Designing a minibinder for the mRNA interferase MazF3

This site on the mRNA interferase MazF3 mixes greasy and aromatic side chains with threonines, arginines and aspartates. A binder has to cover the nonpolar surface while leaving each polar group either a partner or access to water.

Target sequence: MRPIHIAHLDKTRPVLVLTRELVRPYLTRVTIAPITSTIRGLSTEVPVGASNGLDHDSVVSCDNVVTVPTSTLGRLIGHLLPGQETQLAEAIRAAFDLA

Starting binder, 80 residues: GDDDGGDDDDVEALAAMFLDLVLLLLPDDGSDEARRVAERRVRAFSSAKSESELRQAARDFGLESAFDAFLRASRRRRSQ

The structures and binding effects below may be plausible, but all are computed rather than measured. Each mutant is made from, and compared with, the best design so far, called the reference. Every change is in the binder.

Mutant 1. Problem: If R76Q/R77K were adopted, would it be worth keeping? Solution: Not especially; predicted binding barely changes. On helix 4, position 76 has no lasting contact as either arginine or glutamine. K77 keeps the salt bridge to target D63 and meets target F96, but loses the arginine's hydrogen bonds to the target backbone at D63 and A95. Those bonds appear dispensable. The starting design remains the reference.

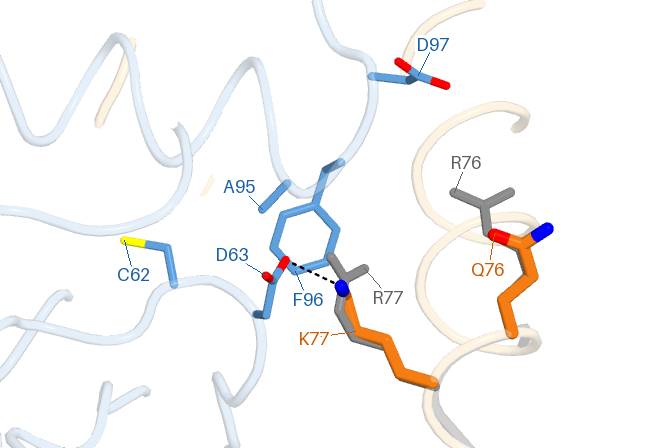
R76Q/R77K near target D63, A95 and F96, with old side chains gray, new ones orange and target residues blue. Here and below, any dashes link polar atoms that lie close in one sampled model; the text follows the consensus of the predictions, so the two can differ.

Mutant 2. Problem: Does binding survive V42I/A73H intact? Solution: Yes, it is predicted to stay about the same. On helix 2, I42 extends the valine's contact with target V23 to L22 and Y26. On helix 4, H73 stays against target F96 and adds a hydrogen bond to target D97. New hydrogen bonds also form elsewhere, but binder L23 loses its hold on target R20 and V23, which may offset the gains. Neither change is kept.

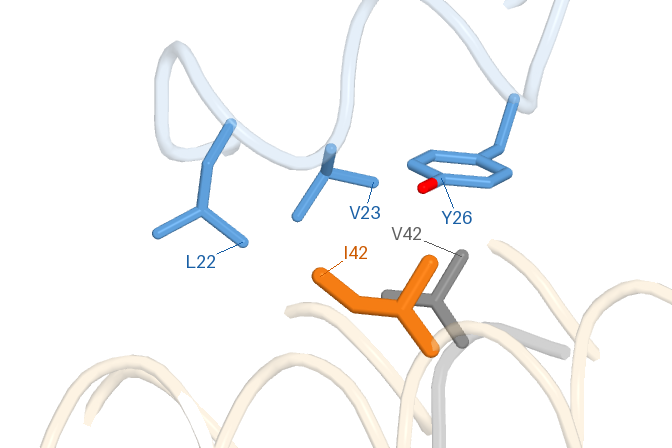
V42I beside target L22, V23 and Y26.

Mutant 3. Problem: How does L25R alter the way the binder recognises the target? Solution: Predicted recognition worsens. L25, at the end of helix 1, rests against target A89, R93 and L98. Of these, arginine retains only L98, though it adds a hydrogen bond to the backbone of target A99. Neighbouring binder L24 also loses target L18 and I92. A charged group probably suits this largely nonpolar patch poorly, and leucine stays.

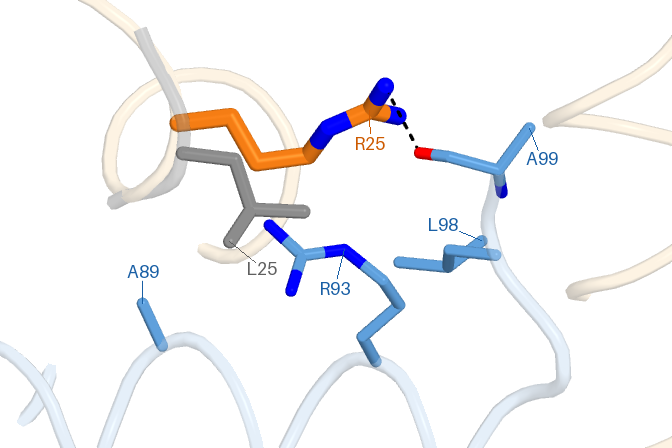
L25R with target A89, R93, L98 and A99.

Mutant 4. Problem: The D20Q/L21I mutant and the reference bind about equally: true or false? Solution: False; the mutant is predicted to bind worse. On helix 1, D20 hydrogen-bonds to target T19 and T31, whereas glutamine merely touches them. I21 keeps the leucine's contacts with target I92 and F96. The lost hydrogen bonds are a likely cause, although the changes are not tested separately. Both are dropped.

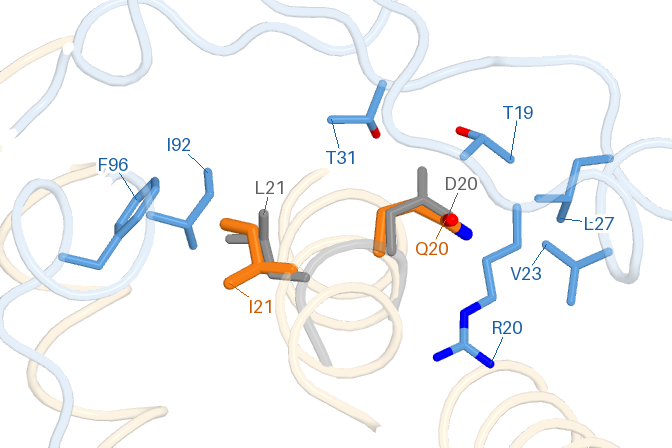
D20Q/L21I with target T19, T31, I92 and F96.

Mutant 5. Problem: Before A16V goes on the order sheet, does it hurt binding? Solution: No, it is predicted to help. On helix 1, alanine only grazes target T31 and T67, while valine settles against target L27 and T67. The extra methyl groups probably fill spare room, outweighing losses that include the hydrogen bond from binder D20 to the backbone of target T31. This mutant becomes the reference.

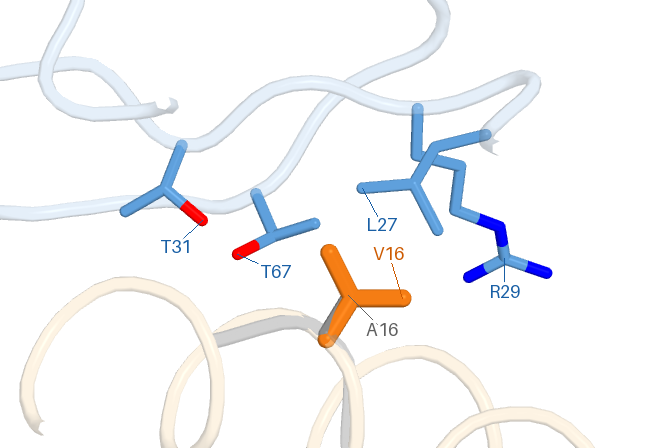
A16V among target L27, R29, T31 and T67.

Mutant 6. Problem: Would R35I/A73M be worth keeping for binding purposes? Solution: Not especially; modelled binding hardly moves. Position 35 on helix 2 only brushes target L22 with either side chain. M73 adds target D97 to the existing F96 contact, and binder R72 forms a salt bridge with that aspartate. The additions bring no evident advantage, so the reference stands.

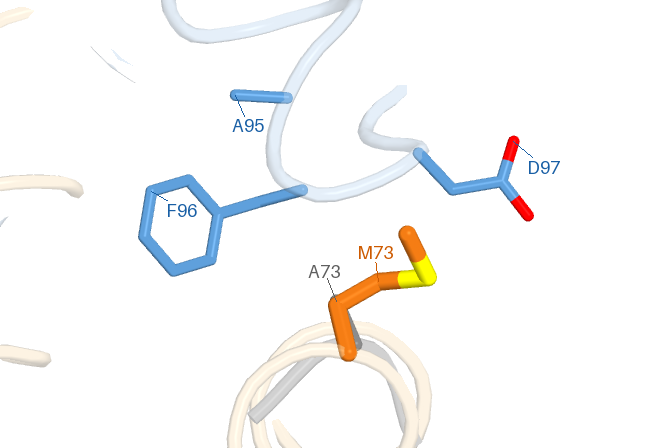
A73M beside target A95, F96 and D97.

Mutant 7. Problem: Does binding come through F70W intact? Solution: No, predicted binding weakens greatly. Phenylalanine and tryptophan at this helix 4 position both lie against target F96, so the contacts do not explain the loss. The larger ring may be hard to accommodate. F70 stays.

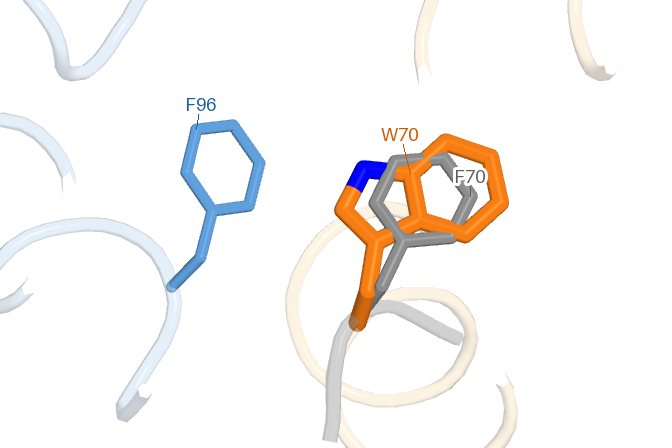
F70W next to target F96.

Mutant 8. Problem: How does D10Y/D28E affect recognition of the target? Solution: Predicted recognition is essentially unchanged. Both positions lie in loops. Y10 gives up the salt bridge to target R29, but binder D9 takes it over, perhaps compensating. E28 still touches target R20 without the aspartate's salt bridge, suggesting that this pairing is not essential. Neither change is carried forward.

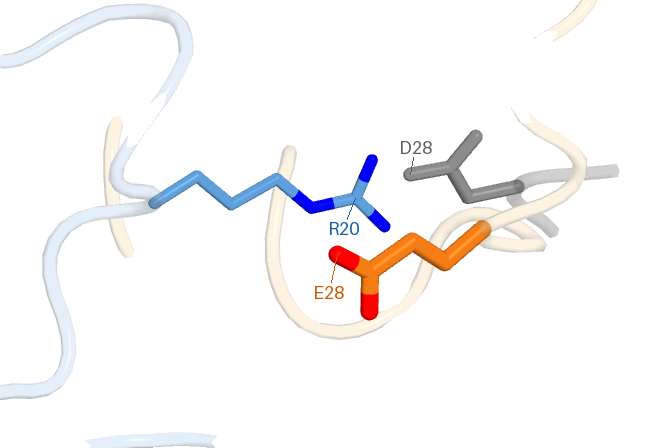
D28E next to target R20.

Mutant 9. Problem: E39R/A69G binds about as well as the reference: true or false? Solution: False; its computed binding is worse. On helix 2, E39 has no steady partner, while arginine touches and hydrogen-bonds to target Y26. On helix 4, glycine loses most of the alanine's contact with target D97. Glycine also tends to destabilise helices, which could outweigh the new bond, but either change may be responsible. Both are discarded.

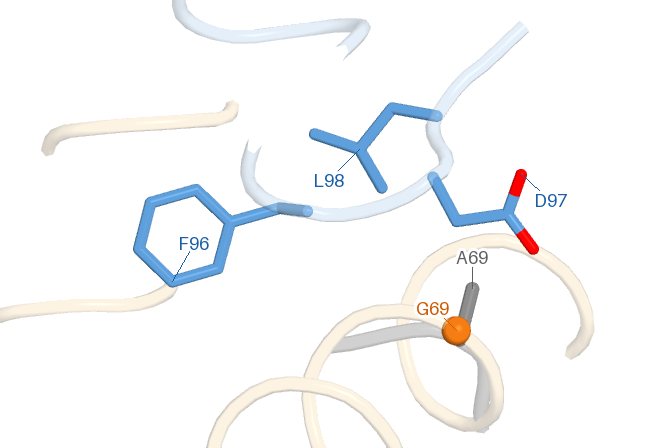
A69G near target F96, D97 and L98.

Mutant 10. Problem: Before L24A/A69E is ordered, does it hurt binding? Solution: Yes, predicted binding suffers. L24 on helix 1 nestles among target R2, L18, L88, A89 and I92, a pocket that alanine scarcely reaches. E69 still touches target D97 but brings like charges together. Both the emptied pocket and the repulsion plausibly cost binding, despite a new hydrogen bond from binder E39 to target Y26. The reference stands.

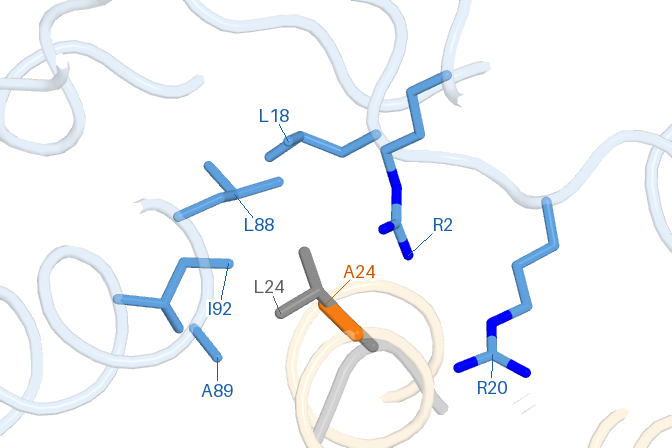
L24A among target R2, L18, L88, A89 and I92.

Mutant 11. Problem: If A13V/E39F were adopted, would it be worth keeping? Solution: Yes, predicted binding improves greatly. On helix 1, V13 sits against target R29 and T67, which alanine only skims. On helix 2, F39 replaces an unengaged glutamate and covers target L22, V23 and Y26. Binder L19 and L23 gain nonpolar contacts too, and binder D20 regains its bond to the backbone of target T31, although some contacts elsewhere lapse. Burying more nonpolar surface probably explains the gain, but neither change can be credited alone. Both join A16V in the new reference.

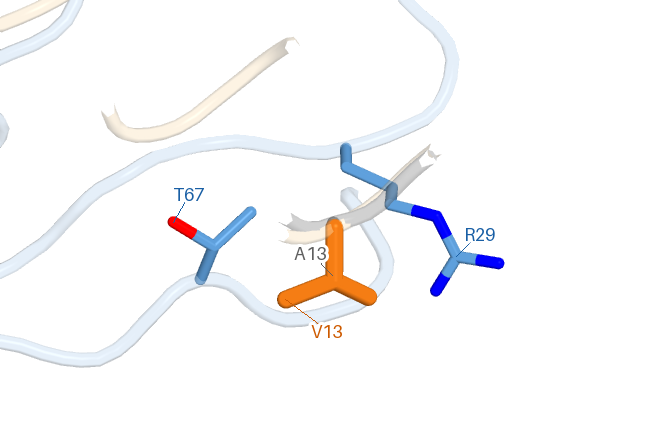
A13V beside target R29 and T67.

Mutant 12. Problem: Does binding survive A73V intact? Solution: Yes, it is expected to be about the same. Valine touches target F96 just as alanine does. Together with the histidine and methionine mutants, this suggests a tolerant position where bulk earns little. The reference keeps alanine.

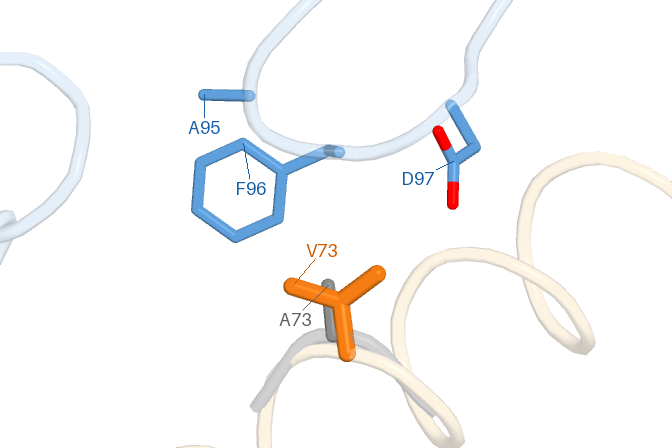
A73V with target A95, F96 and D97.

Mutant 13. Problem: How does V42M alter recognition? Solution: Modelled recognition becomes far worse. Methionine reaches beyond target V23 to Y26 and L27, but binder L19, L23 and A69 lose their respective contacts with target L27, V23 and D97. Since isoleucine is tolerated in mutant 2, on an earlier reference, the longer side chain may be crowding its neighbours. V42 stays.

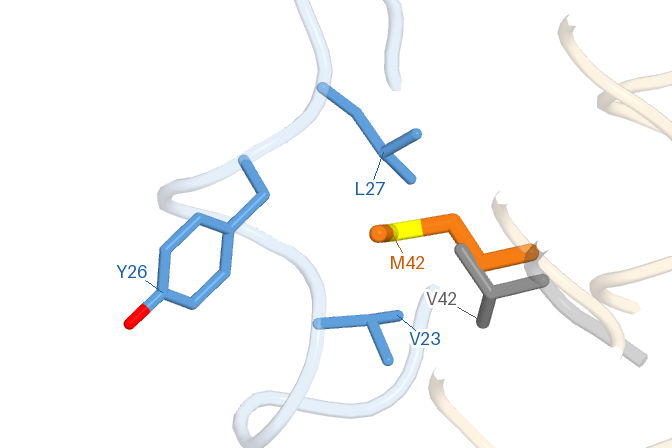
V42M beside target V23, Y26 and L27.

Mutant 14. Problem: Made on the current reference, F70W leaves binding about equal: true or false? Solution: False; the mutant is predicted to bind worse. Tryptophan again preserves the contact with target F96, and this time binder A69 parts from target D97. A loss in both backgrounds suggests that the smaller ring fits better, so phenylalanine is retained.

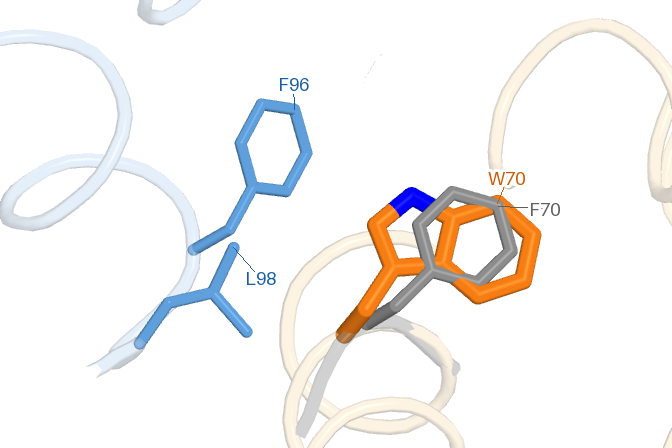
F70W near target F96 and L98.

Mutant 15. Problem: Before L26Y goes on the order sheet, does it hurt binding? Solution: Yes, predicted binding suffers badly. In the loop after helix 1, L26 hydrogen-bonds through its backbone to target R20. Tyrosine makes no lasting contact, and binder D28 and A69 no longer rest against target R20 and D97, respectively. Because the lost bond uses the backbone, the side chain probably matters by shaping the loop. The change is dropped.

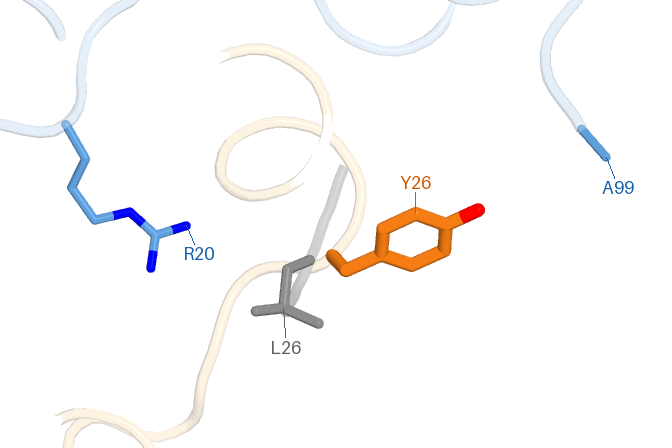
L26Y with target R20 and A99.

Mutant 16. Problem: Would L24I/L26Y be worth keeping for binding purposes? Solution: No, computed binding declines steeply. I24 meets the same pocket residues as leucine. The tyrosine again forfeits the backbone bond to target R20, and binder L23 loses its own bond to that arginine. L26Y alone produces a large drop, so this result says little about isoleucine except that it offers no rescue. The reference stands.

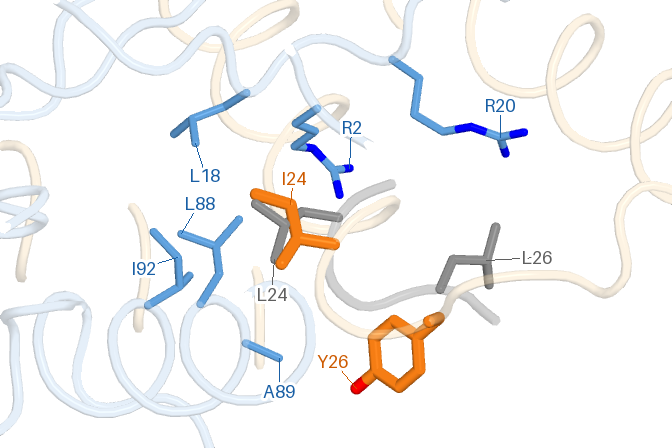
L24I/L26Y with target L18, R20, L88, A89 and I92.

Mutant 17. Problem: Does binding survive E12K/L25H intact? Solution: No, it is predicted to weaken greatly. In the reference, E12 on helix 1 forms a salt bridge with target R29, and binder L25 lies against target A89, R93 and L98. The mutant cannot be placed reliably on the target, so its contacts are unknown. Lysine might repel target R29, and histidine, like arginine earlier, may be too polar for position 25. Neither is kept.

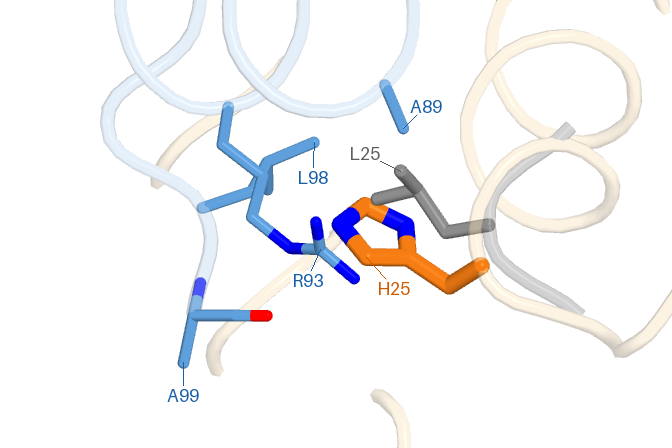
L25H, with the mutant laid onto the reference's pose, near target A89, R93 and L98.

Mutant 18. Problem: E12A/D20T and the reference bind about equally: true or false? Solution: False; predicted binding is worse. A12 gives up the salt bridge to target R29, although binder D9 forms one instead. T20 still hydrogen-bonds to target T19 and T31 but loses the bond to the latter's backbone, and binder V13, M17 and L23 also shed contacts. Either change could be responsible, and both are discarded.

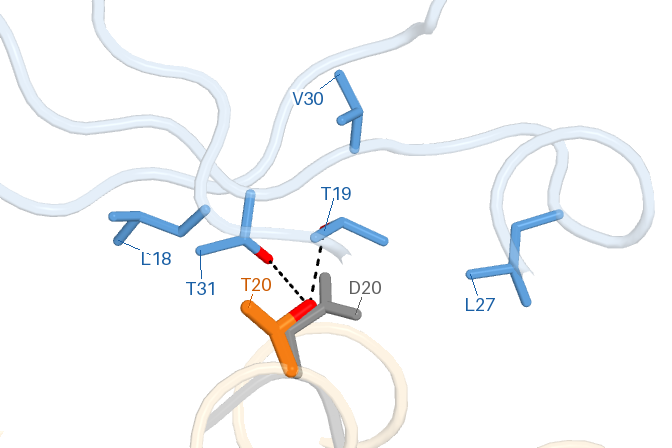
D20T among target L18, T19, V30 and T31.

The best design overall is mutant 11, which carries A13V/A16V/E39F and is predicted to bind far better than the start, with a confidently modelled interface.

Final sequence: GDDDGGDDDDVEVLAVMFLDLVLLLLPDDGSDEARRVAFRRVRAFSSAKSESELRQAARDFGLESAFDAFLRASRRRRSQ

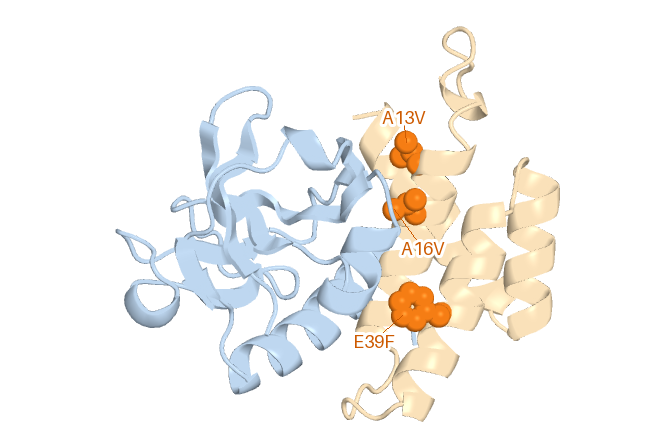
The final complex, with the target pale blue, the binder pale orange and the A13V/A16V/E39F side chains as orange spheres.

The predictions favor a binder whose helix 1 carries most of the interface. Its leucines at 21, 24 and 25 cover the target surface around L18, A89, I92, F96 and L98, and its valines at 13 and 16 meet target R29 and T67. Among these nonpolar groups, aspartate at 20 suits target T19 and T31, while glutamate at 12 pairs with target R29. In the following loop, leucine at 26 appears to position the backbone for target R20. On helix 2, phenylalanine at 39 and a compact valine at 42 suit the target patch of L22, V23 and Y26. On helix 4, phenylalanine at 70 is favored against target F96, whereas positions 73, 76 and 77 tolerate the changes tried.

The predictions disfavor arginine at binder position 25, tyrosine at 26, methionine at 42 and tryptophan at 70. Less certainly, because the evidence comes from paired changes, they also disfavor shrinking L24, replacing E12 or D20, and putting glycine or glutamate at 69. Added nonpolar bulk seems most useful where the existing side chain hardly engages the target, and risky where it already fits.